Mutations in a minibinder against 6,7-dimethyl-8-ribityllumazine synthase

This site on the gammaproteobacterial 6,7-dimethyl-8-ribityllumazine synthase poses a mixed chemical problem. A tryptophan and small aliphatic side chains lie beside a glutamate and exposed backbone, so a binder has to cover nonpolar surface without stranding polar groups away from water.

Target sequence: MKKNRTAARAKPASPADAKTGYAAPDKPGKNEFARTRVALLSTRWNVGIVDALRSGAKACCRDWGLPAANLVEFRAPGAYEVPLAALQLLRDGGFDGVIALGAVIRGETPHFDFVAGECARGLMQVQIKTRRPVGFGVLTVNTVEQAWARAGKGHDNKGYETAAATLEMIRLGRSLR

Starting binder, 63 residues: MEELLKEFFKDIIAELVKEGKSPKEIEKVLKALIRIAKKNGIKDEKQARKFVDLYRKDLFQKQ

Computed backbone of the complex, before any changes:
């Protein structure tokens, strides 16, 4: 296998990158993700928002050339259960990465801070323990409107962005091996 | 667009009233729904019905 040849061919930042301040990653190689397995883990609450996030994530995986059969879907009850499910998917399920999707919307009590905080903290721990990425697409917002604003059509859909980040991290991990 | 979506607001309004929301709070929720529908390209009655039903579920069956 030839080392580092693909990374050495990175193109300069595009004019669009100069306008947004975001340097887009290189396009996927022809078969870069052909044998990659990714778990798409979604919570059961907020069905409209989460379905829209799943659509964005699937669109991204399609754009990056991940075979549809290699994106396997799972459900968790809510955000609190996501870290355990992600750990099991990586450790026991053999997935190269997990795209975690959900929404936690602030209510009247401090319940929001506890659930959202433990989800984010737990997923960070899962990544460190497994050395494989978990994309954090669990929205943590104050209103249903804010969540839907992040779950629209297009590449600014948080599910799309989370999937792209997950695949990029899989790529990064491979380049270091 | 707004008039098309309003045909499906009855159940959302009833649920918000049942939750004790003021008329001002209800108006804010409905304006947000219309804004999001526009961003998502809702064009006809079938799409509007489906979108409002999903939005209603997110308002009342959320984590």
């Amino acid at each position: 296998m030839k080392k580092n040849r693909t990374a050495a061919r990175a193109k300069p930042a595009s004019p669009a990158d100069a306008k947004t301040g975001y340097a887009a990653p290189d396009k996927p190689g022809k078969n870069e993700f052909a044998r990659t397995r990714v778990a798409l883990l979604s919570t059961r609450w907020n069905v409209g928002i989460v379905d829209a996030l799943r659509s964005g994530a699937k669109a991204c995986c399609r754009d990056w050339g991940l075979p549809a059969a290699n994106l396997v879907e799972f459900r968790a009850p809510g955000a609190y259960e996501v870290p355990l499910a992600a750990l099991q998917l990586l450790r026991d399920g053999g997935f190269d990465g997990v795209i975690a999707l959900g929404a936690v919307i602030r209510g009247e009590t401090p319940h929001f801070d506890f659930v959202a905080g433990e989800c984010a903290r737990g997923l960070m721990q899962v990544q460190i323990k497994t050395r494989r990425p978990v994309g954090f697409g669990v929205l943590t917002v104050n209103t249903v409107e804010q969540a839907w604003a992040r779950a629209g059509k297009g590449h600014d859909n948080k599910g799309y962005e989370t999937a792209a980040a997950t695949l990029e991290m899989i790529r990064l991990g491979r380049s270091l091996r | 667009m707004e008039e098309l979506l309003k045909e499906f607001f009855k159940d959302i309004i009833a649920e918000l009233v049942k939750e004790g929301k003021s008329p001002k709070e209800i108006e804010k929720v409905l304006k947000a729904l219309i804004r999001i529908a526009k961003k998502n390209g809702i064009k006809d009655e079938k799409q509007a019905r489906k979108f409002v039903d999903l939005y209603r579920k997110d308002l009342f069956q959320k984590q």

The structures and all effects on binding are a prediction model's estimates, presumably reasonable but not measured.

Initially, binder helix 2 meets target Glu145 and Trp148, helix 3 spans target residues 46–49, Val144 and Trp148, and the C-terminal tail reaches target Trp45 and Ile105. Each step mutates the incumbent, the best binder so far, and is compared with it. Mutations carry forward only when the variant comes out ahead.

1. p.Lys39Gln + p.Leu54Tyr scores far below the starting design. Lys39 in helix 2 grazes target Ala149 and Asp156, and Leu54 in helix 3 rests on target Gly48; the variant has no reliable placement. Tyrosine may be too bulky against the glycine, although either mutation could be responsible.

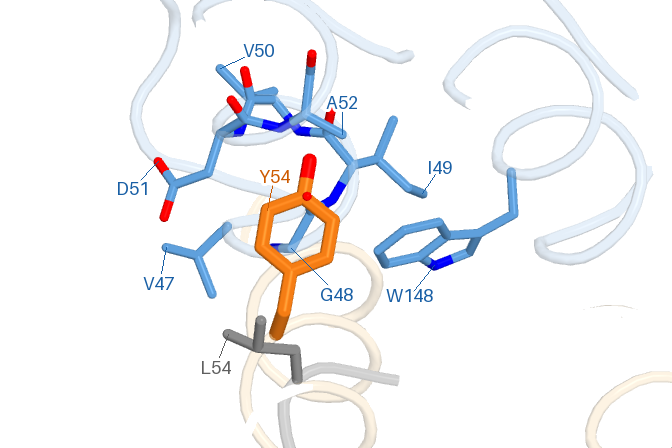
p.Leu54Tyr overlaid on the earlier pose, with the old side chain gray, the new one orange and target residues, including Gly48 and Trp148, blue. Dashes in these pictures mark polar contacts in a single prediction; a bond that most other predictions lack is treated as absent in the text.

2. p.Asn40Leu + p.Lys62Phe comes out far behind in the prediction, with no dependable pose. Asn40 in helix 2 brushes the target's Ala151–Lys153 loop, while Lys62 in the tail lies against target Ile105. Leucine offers that loop no side-chain hydrogen bond, a possible cost that this pair does not isolate.

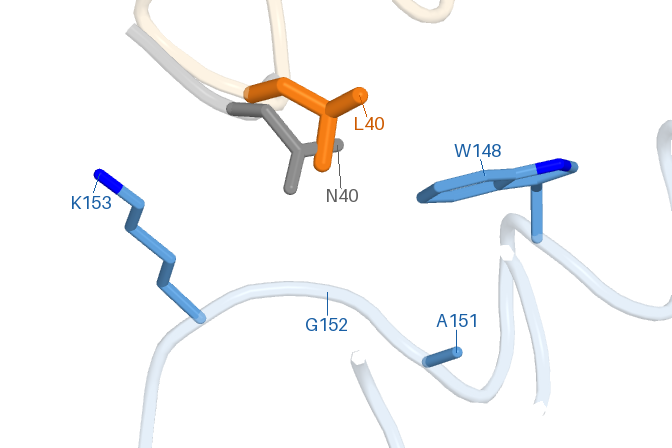
p.Asn40Leu overlaid on the earlier pose near target Trp148 and Ala151–Lys153.

3. p.Asn40His scores above the starting design and becomes the incumbent. Where asparagine only skims the loop, histidine packs against target Trp148, Ala151 and Gly152 and hydrogen-bonds to their backbone. Its ring apparently supplies both a flat packing surface and suitably placed polar atoms. Binder Lys39 also gains a backbone-to-backbone hydrogen bond with target Lys153, and binder Leu54 now reaches target Trp148.

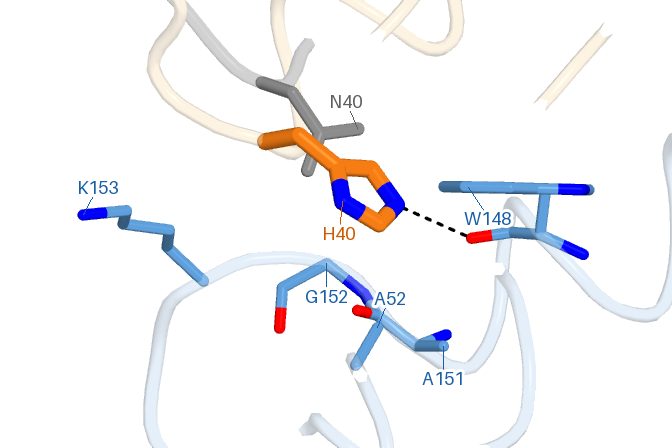
p.Asn40His beside target Trp148, Ala151 and Gly152.

4. With p.Lys39Phe + p.Gln63Thr, the design falls far behind in the prediction. In the incumbent, Lys39 lies against target Ala149 and the terminal Gln63 against target Trp45. The variant cannot be placed confidently, and the effects of an aromatic ring at 39 and a shorter residue at 63 cannot be separated.

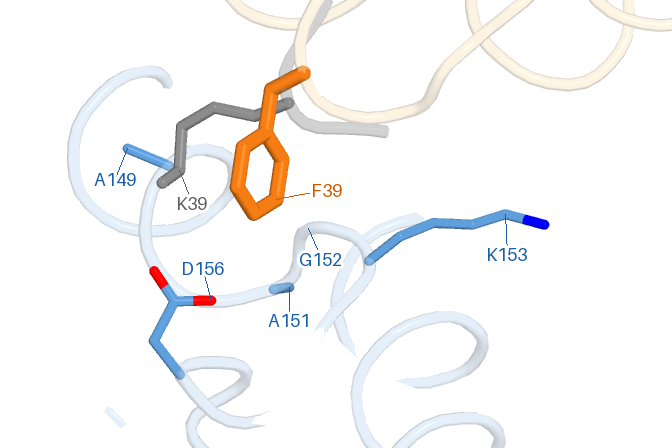
p.Lys39Phe overlaid on the earlier pose near target Ala149, Lys153 and Asp156.

5. p.Leu59Tyr, in helix 3, scores below the incumbent. Leucine sits against target Val144, whereas tyrosine hardly meets it, suggesting that the ring fits poorly. Binder Arg35 loses its salt bridge to target Glu145, and binder His40 its hydrogen bond to target Ala151. New contacts from binder Lys39 to the backbone of target Ala149, and from binder Tyr55 to target Glu145, do not compensate.

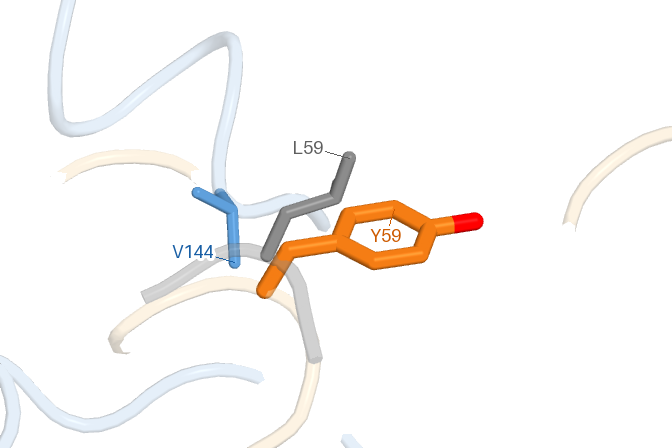
p.Leu59Tyr beside target Val144.

6. p.Lys39Thr + p.Gln63Phe lands far behind in the prediction. The original residues contact target Ala149, Lys153 and Trp45, but their replacements have no trustworthy placement. The branched threonine could destabilize helix 2, though the aromatic residue in the tail may also contribute.

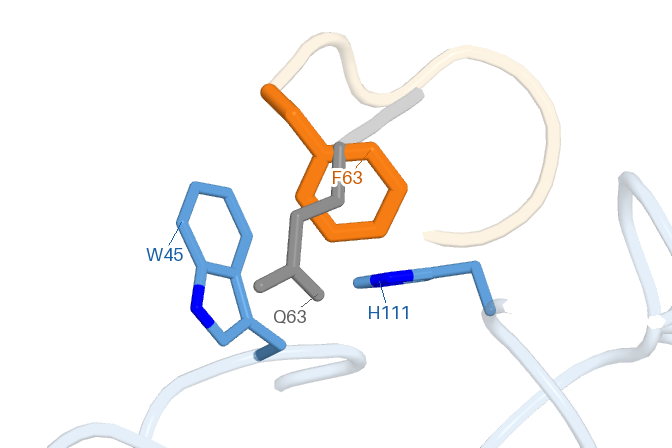
p.Gln63Phe with target Trp45 and His111.

7. The helix 3 pair p.Tyr55Phe + p.Leu59Gly scores far below the incumbent and leaves the pose uncertain. Both original residues cover target Val144, and Tyr55 also meets target Trp148. Phenylalanine drops a hydroxyl, while glycine removes a side chain and tends to loosen helices; either loss could matter.

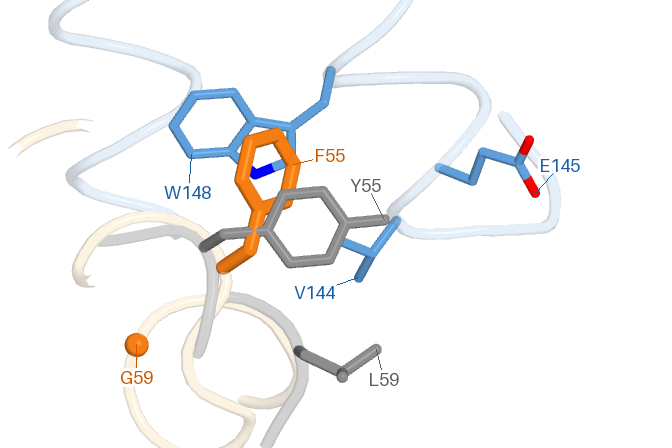
p.Tyr55Phe + p.Leu59Gly overlaid on the earlier pose near target Val144, Glu145 and Trp148.

8. p.Ile36Lys + p.Gln61Arg comes out far behind, with no reliable complex predicted. Ile36 in helix 2 nestles against target Glu145, Trp148 and Ala149, and Gln61 in the tail hydrogen-bonds to target Asn46. Burying a charge in place of isoleucine is a plausible penalty, but it is not tested alone.

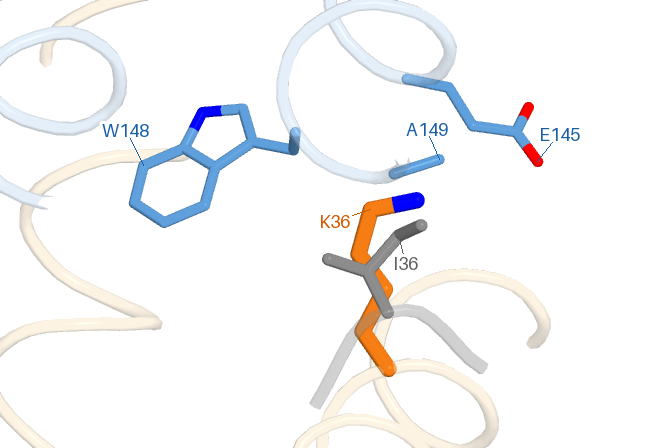
p.Ile36Lys overlaid on the earlier pose near target Glu145, Trp148 and Ala149.

9. p.Asp58Asn + p.Leu59Met scores far below the incumbent and has no settled pose. Asp58 in helix 3 hydrogen-bonds to target Trp148 and to the backbone of target Val47, Gly48 and Ile49. These last residues begin a helix, whose free amide groups suit a carboxylate. Neutral asparagine probably caps it less well, although methionine may also disturb packing on target Val144.

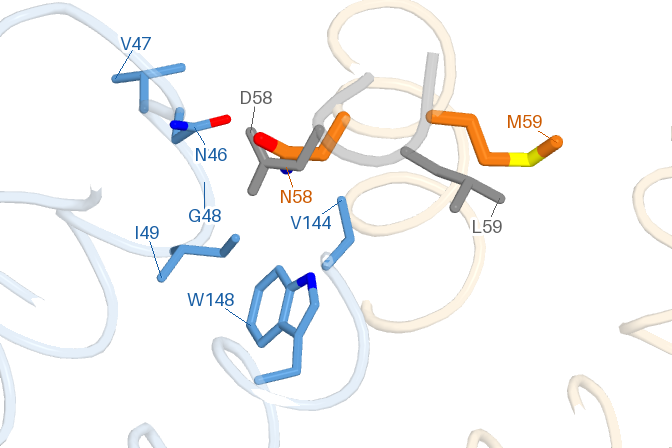
p.Asp58Asn + p.Leu59Met with target Asn46–Ile49, Val144 and Trp148.

10. For p.Arg35Asn + p.Asp58Thr, the prediction puts the variant far behind, without a dependable placement. The mutations remove both the helix 2 charge that pairs with target Glu145 and the carboxylate facing target Val47–Ile49. Threonine seems unlikely to reproduce the helix cap, but its share of the loss is unknown.

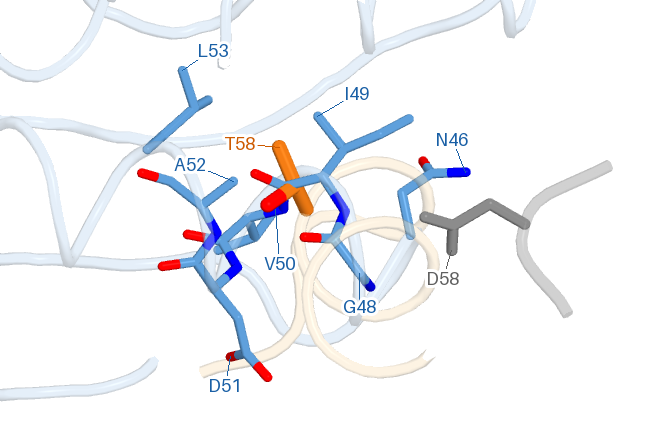
p.Asp58Thr overlaid on the earlier pose near target Asn46, Gly48 and Ile49.

11. p.Asp58Glu + p.Gln63His scores far below the incumbent, and its contacts cannot be assigned reliably. Glutamate keeps the charge but adds a methylene, so the cap on target Val47–Ile49 may depend on reach as well. The accompanying change beside target Trp45 keeps that inference tentative.

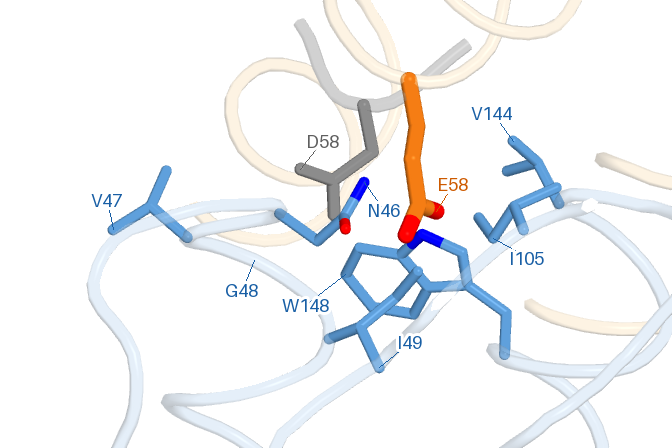
p.Asp58Glu overlaid on the earlier pose near target Asn46–Ile49 and Trp148.

12. p.His40Leu comes out far behind in the prediction, with no credible pose. Leucine has roughly comparable bulk but cannot make histidine's hydrogen bonds to the backbone of target Trp148, Ala151 and Gly152. This single mutation suggests that nonpolar packing alone is insufficient here.

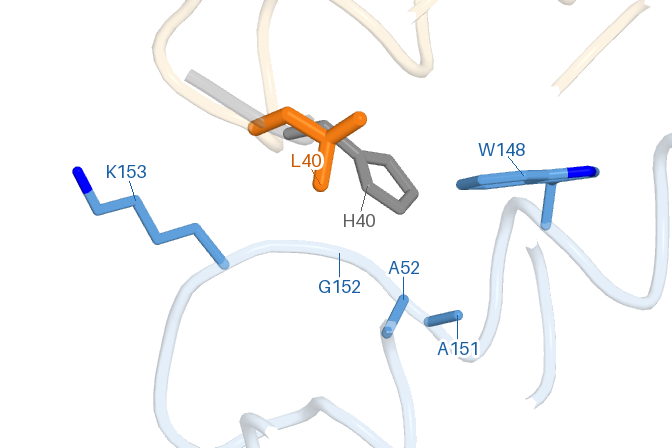
p.His40Leu beside target Trp148, Ala151 and Gly152.

13. Together, p.Lys39His + p.Leu59Phe score far below the incumbent. Side chains that rest on target Ala149 and Val144 both become rings, and the binder's placement turns uncertain. A poor fit at 59 would agree with step 5, but this pair cannot establish it.

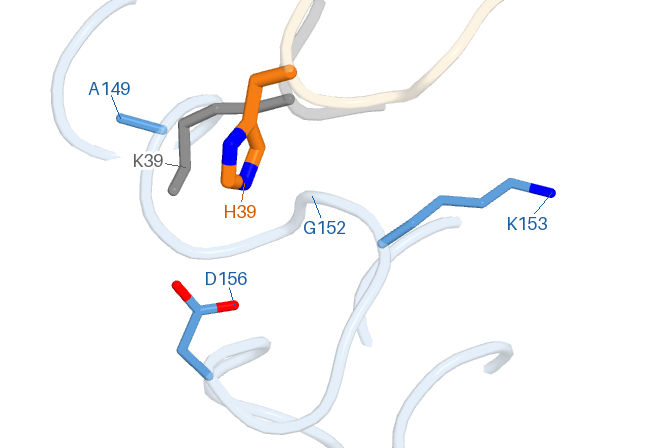
p.Lys39His overlaid on the earlier pose near target Ala149, Gly152, Lys153 and Asp156.

14. p.Lys39His alone falls far behind in the prediction, so it is sufficient to unsettle the pose without the mutation at 59. The bond from Lys39 to target Lys153 uses only backbone atoms and does not explain this sensitivity. Lysine's flexible chain against target Ala149, or its charge near target Asp156, may be what matters.

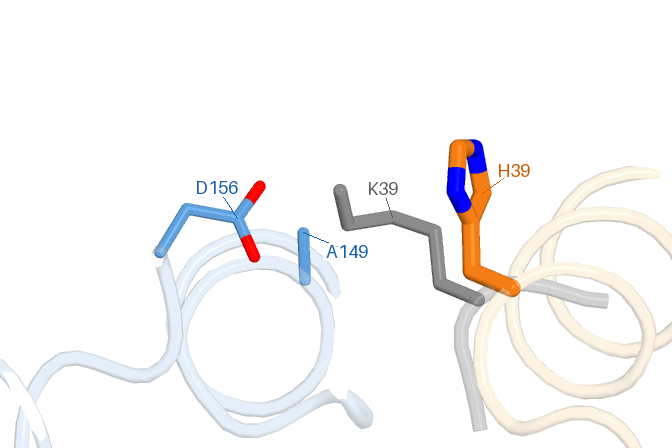
p.Lys39His overlaid on the earlier pose near target Ala149 and Asp156.

15. p.Gln47Glu + p.Leu59Ala, both in helix 3, comes out ahead in the prediction and joins His40 in the new incumbent. Binder residue 47 has no persistent target contact in either form, and Ala59 only grazes target Val144, which leucine covers. Binder Tyr55 gains packing and a hydrogen bond with target Glu145, while binder Arg35 loses its salt bridge and binder Gln61 its hydrogen bonds to target Asn46. Small, helix-favoring alanine may let Tyr55 settle differently, but neither mutation can be credited alone.

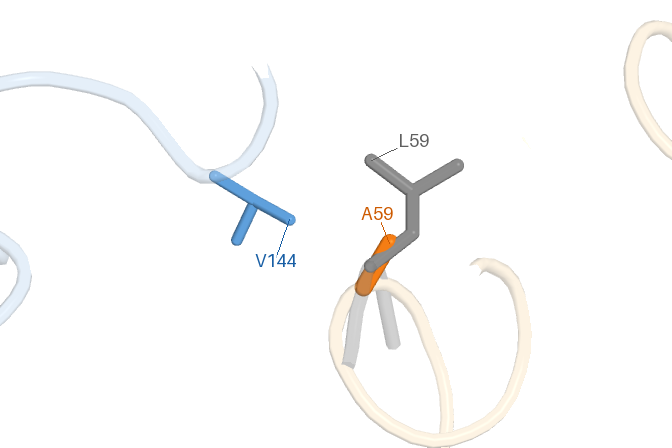
p.Leu59Ala beside target Val144.

16. p.Leu54Ile scores far below the new incumbent. Leucine fits against target Gly48 and Trp148, whereas its isomer yields no reliable pose. Since size and hydrophobicity hardly change, branching nearer the backbone probably spoils the fit or strains helix 3.

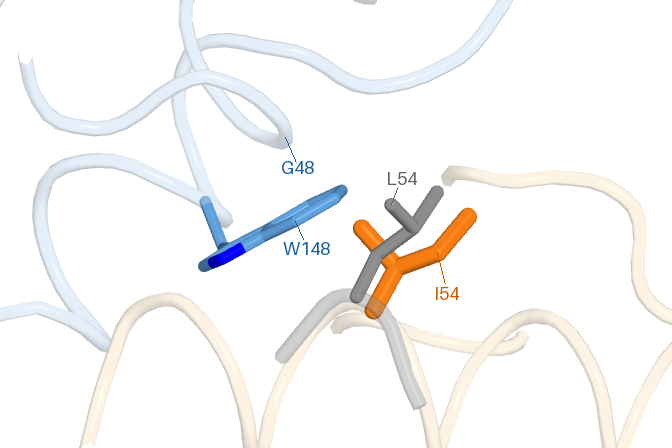
p.Leu54Ile with target Gly48 and Trp148.

17. The reversion p.His40Asn comes out far behind in the prediction. Asparagine hydrogen-bonds to target Lys153 but gives up histidine's packing on target Trp148, Ala151 and Gly152 and its bond to the Trp148 backbone. Binder Lys39 also loses its bond to target Lys153, and binder Tyr55 its contact with target Trp148. Alongside step 12, this suggests that position 40 needs packing and polarity together.

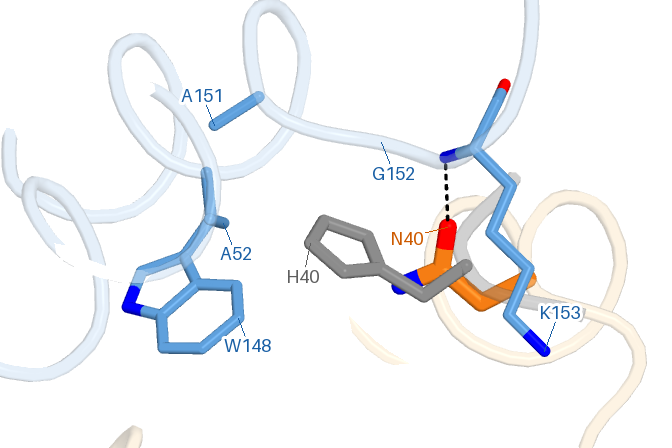
p.His40Asn beside target Trp148 and Ala151–Lys153.

18. p.Lys39Arg + p.Tyr55Arg scores far below the incumbent, leaving no dependable pose. Tyr55 covers target Val144 and Trp148 and hydrogen-bonds to target Glu145. Arginine could in principle pair with that glutamate, yet may replace the aromatic surface poorly. The mutation at 39 preserves charge but could contribute too.

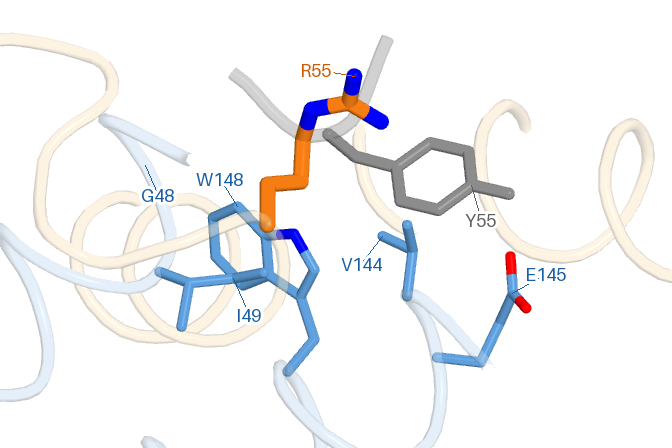
p.Tyr55Arg overlaid on the earlier pose near target Val144, Glu145 and Trp148.

19. p.Ile13Lys + p.Ala59Lys scores above the incumbent and replaces it. Unlike alanine, Lys59 lies firmly against target Val144 and forms a salt bridge with target Glu145; its hydrocarbon stem and charged tip suit these neighboring residues. Position 13, in helix 1, has no lasting target contact before or after. Lys59 is therefore the likelier contributor, although its effect is not isolated.

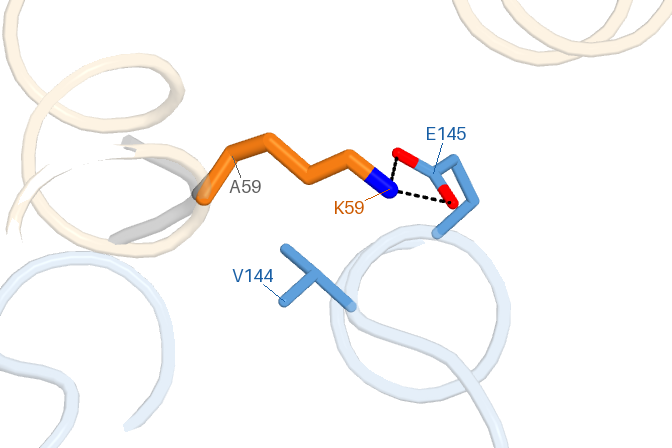
p.Ala59Lys beside target Val144 and Glu145.

The best design overall is that of step 19, carrying p.Ile13Lys + p.Asn40His + p.Gln47Glu + p.Leu59Lys relative to the start. It scores far above the starting binder, and its interface is predicted with confidence.

Final sequence: MEELLKEFFKDIKAELVKEGKSPKEIEKVLKALIRIAKKHGIKDEKEARKFVDLYRKDKFQKQ

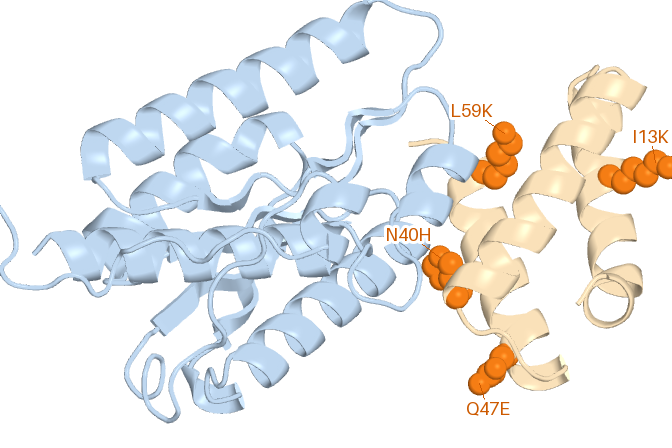
The whole final complex, with the target pale blue, the binder pale orange and the side chains that differ from the start as orange spheres.

For this target, the predictions favor a binder that surrounds target Trp148 with well-fitted side chains and satisfies the polar groups nearby. Binder Ile36, Phe51, Leu54 and Tyr55 supply the nonpolar packing, with leucine preferred to isoleucine at 54. At 40, histidine both packs and hydrogen-bonds to target backbone, and is favored over leucine and asparagine. Binder Asp58 caps the target helix beginning at Val47 and appears to need a short carboxylate, although it is only replaced in paired mutations. Binder Tyr55 and Lys59 together cover target Val144 and engage target Glu145.

The predictions also favor keeping lysine at binder position 39, and disfavor histidine there and tyrosine at 59. Paired mutations give weaker grounds for avoiding charge at 36 or 55 and glycine at 59. Replacements that look conservative deserve caution, since shape seems to matter here as much as chemical class.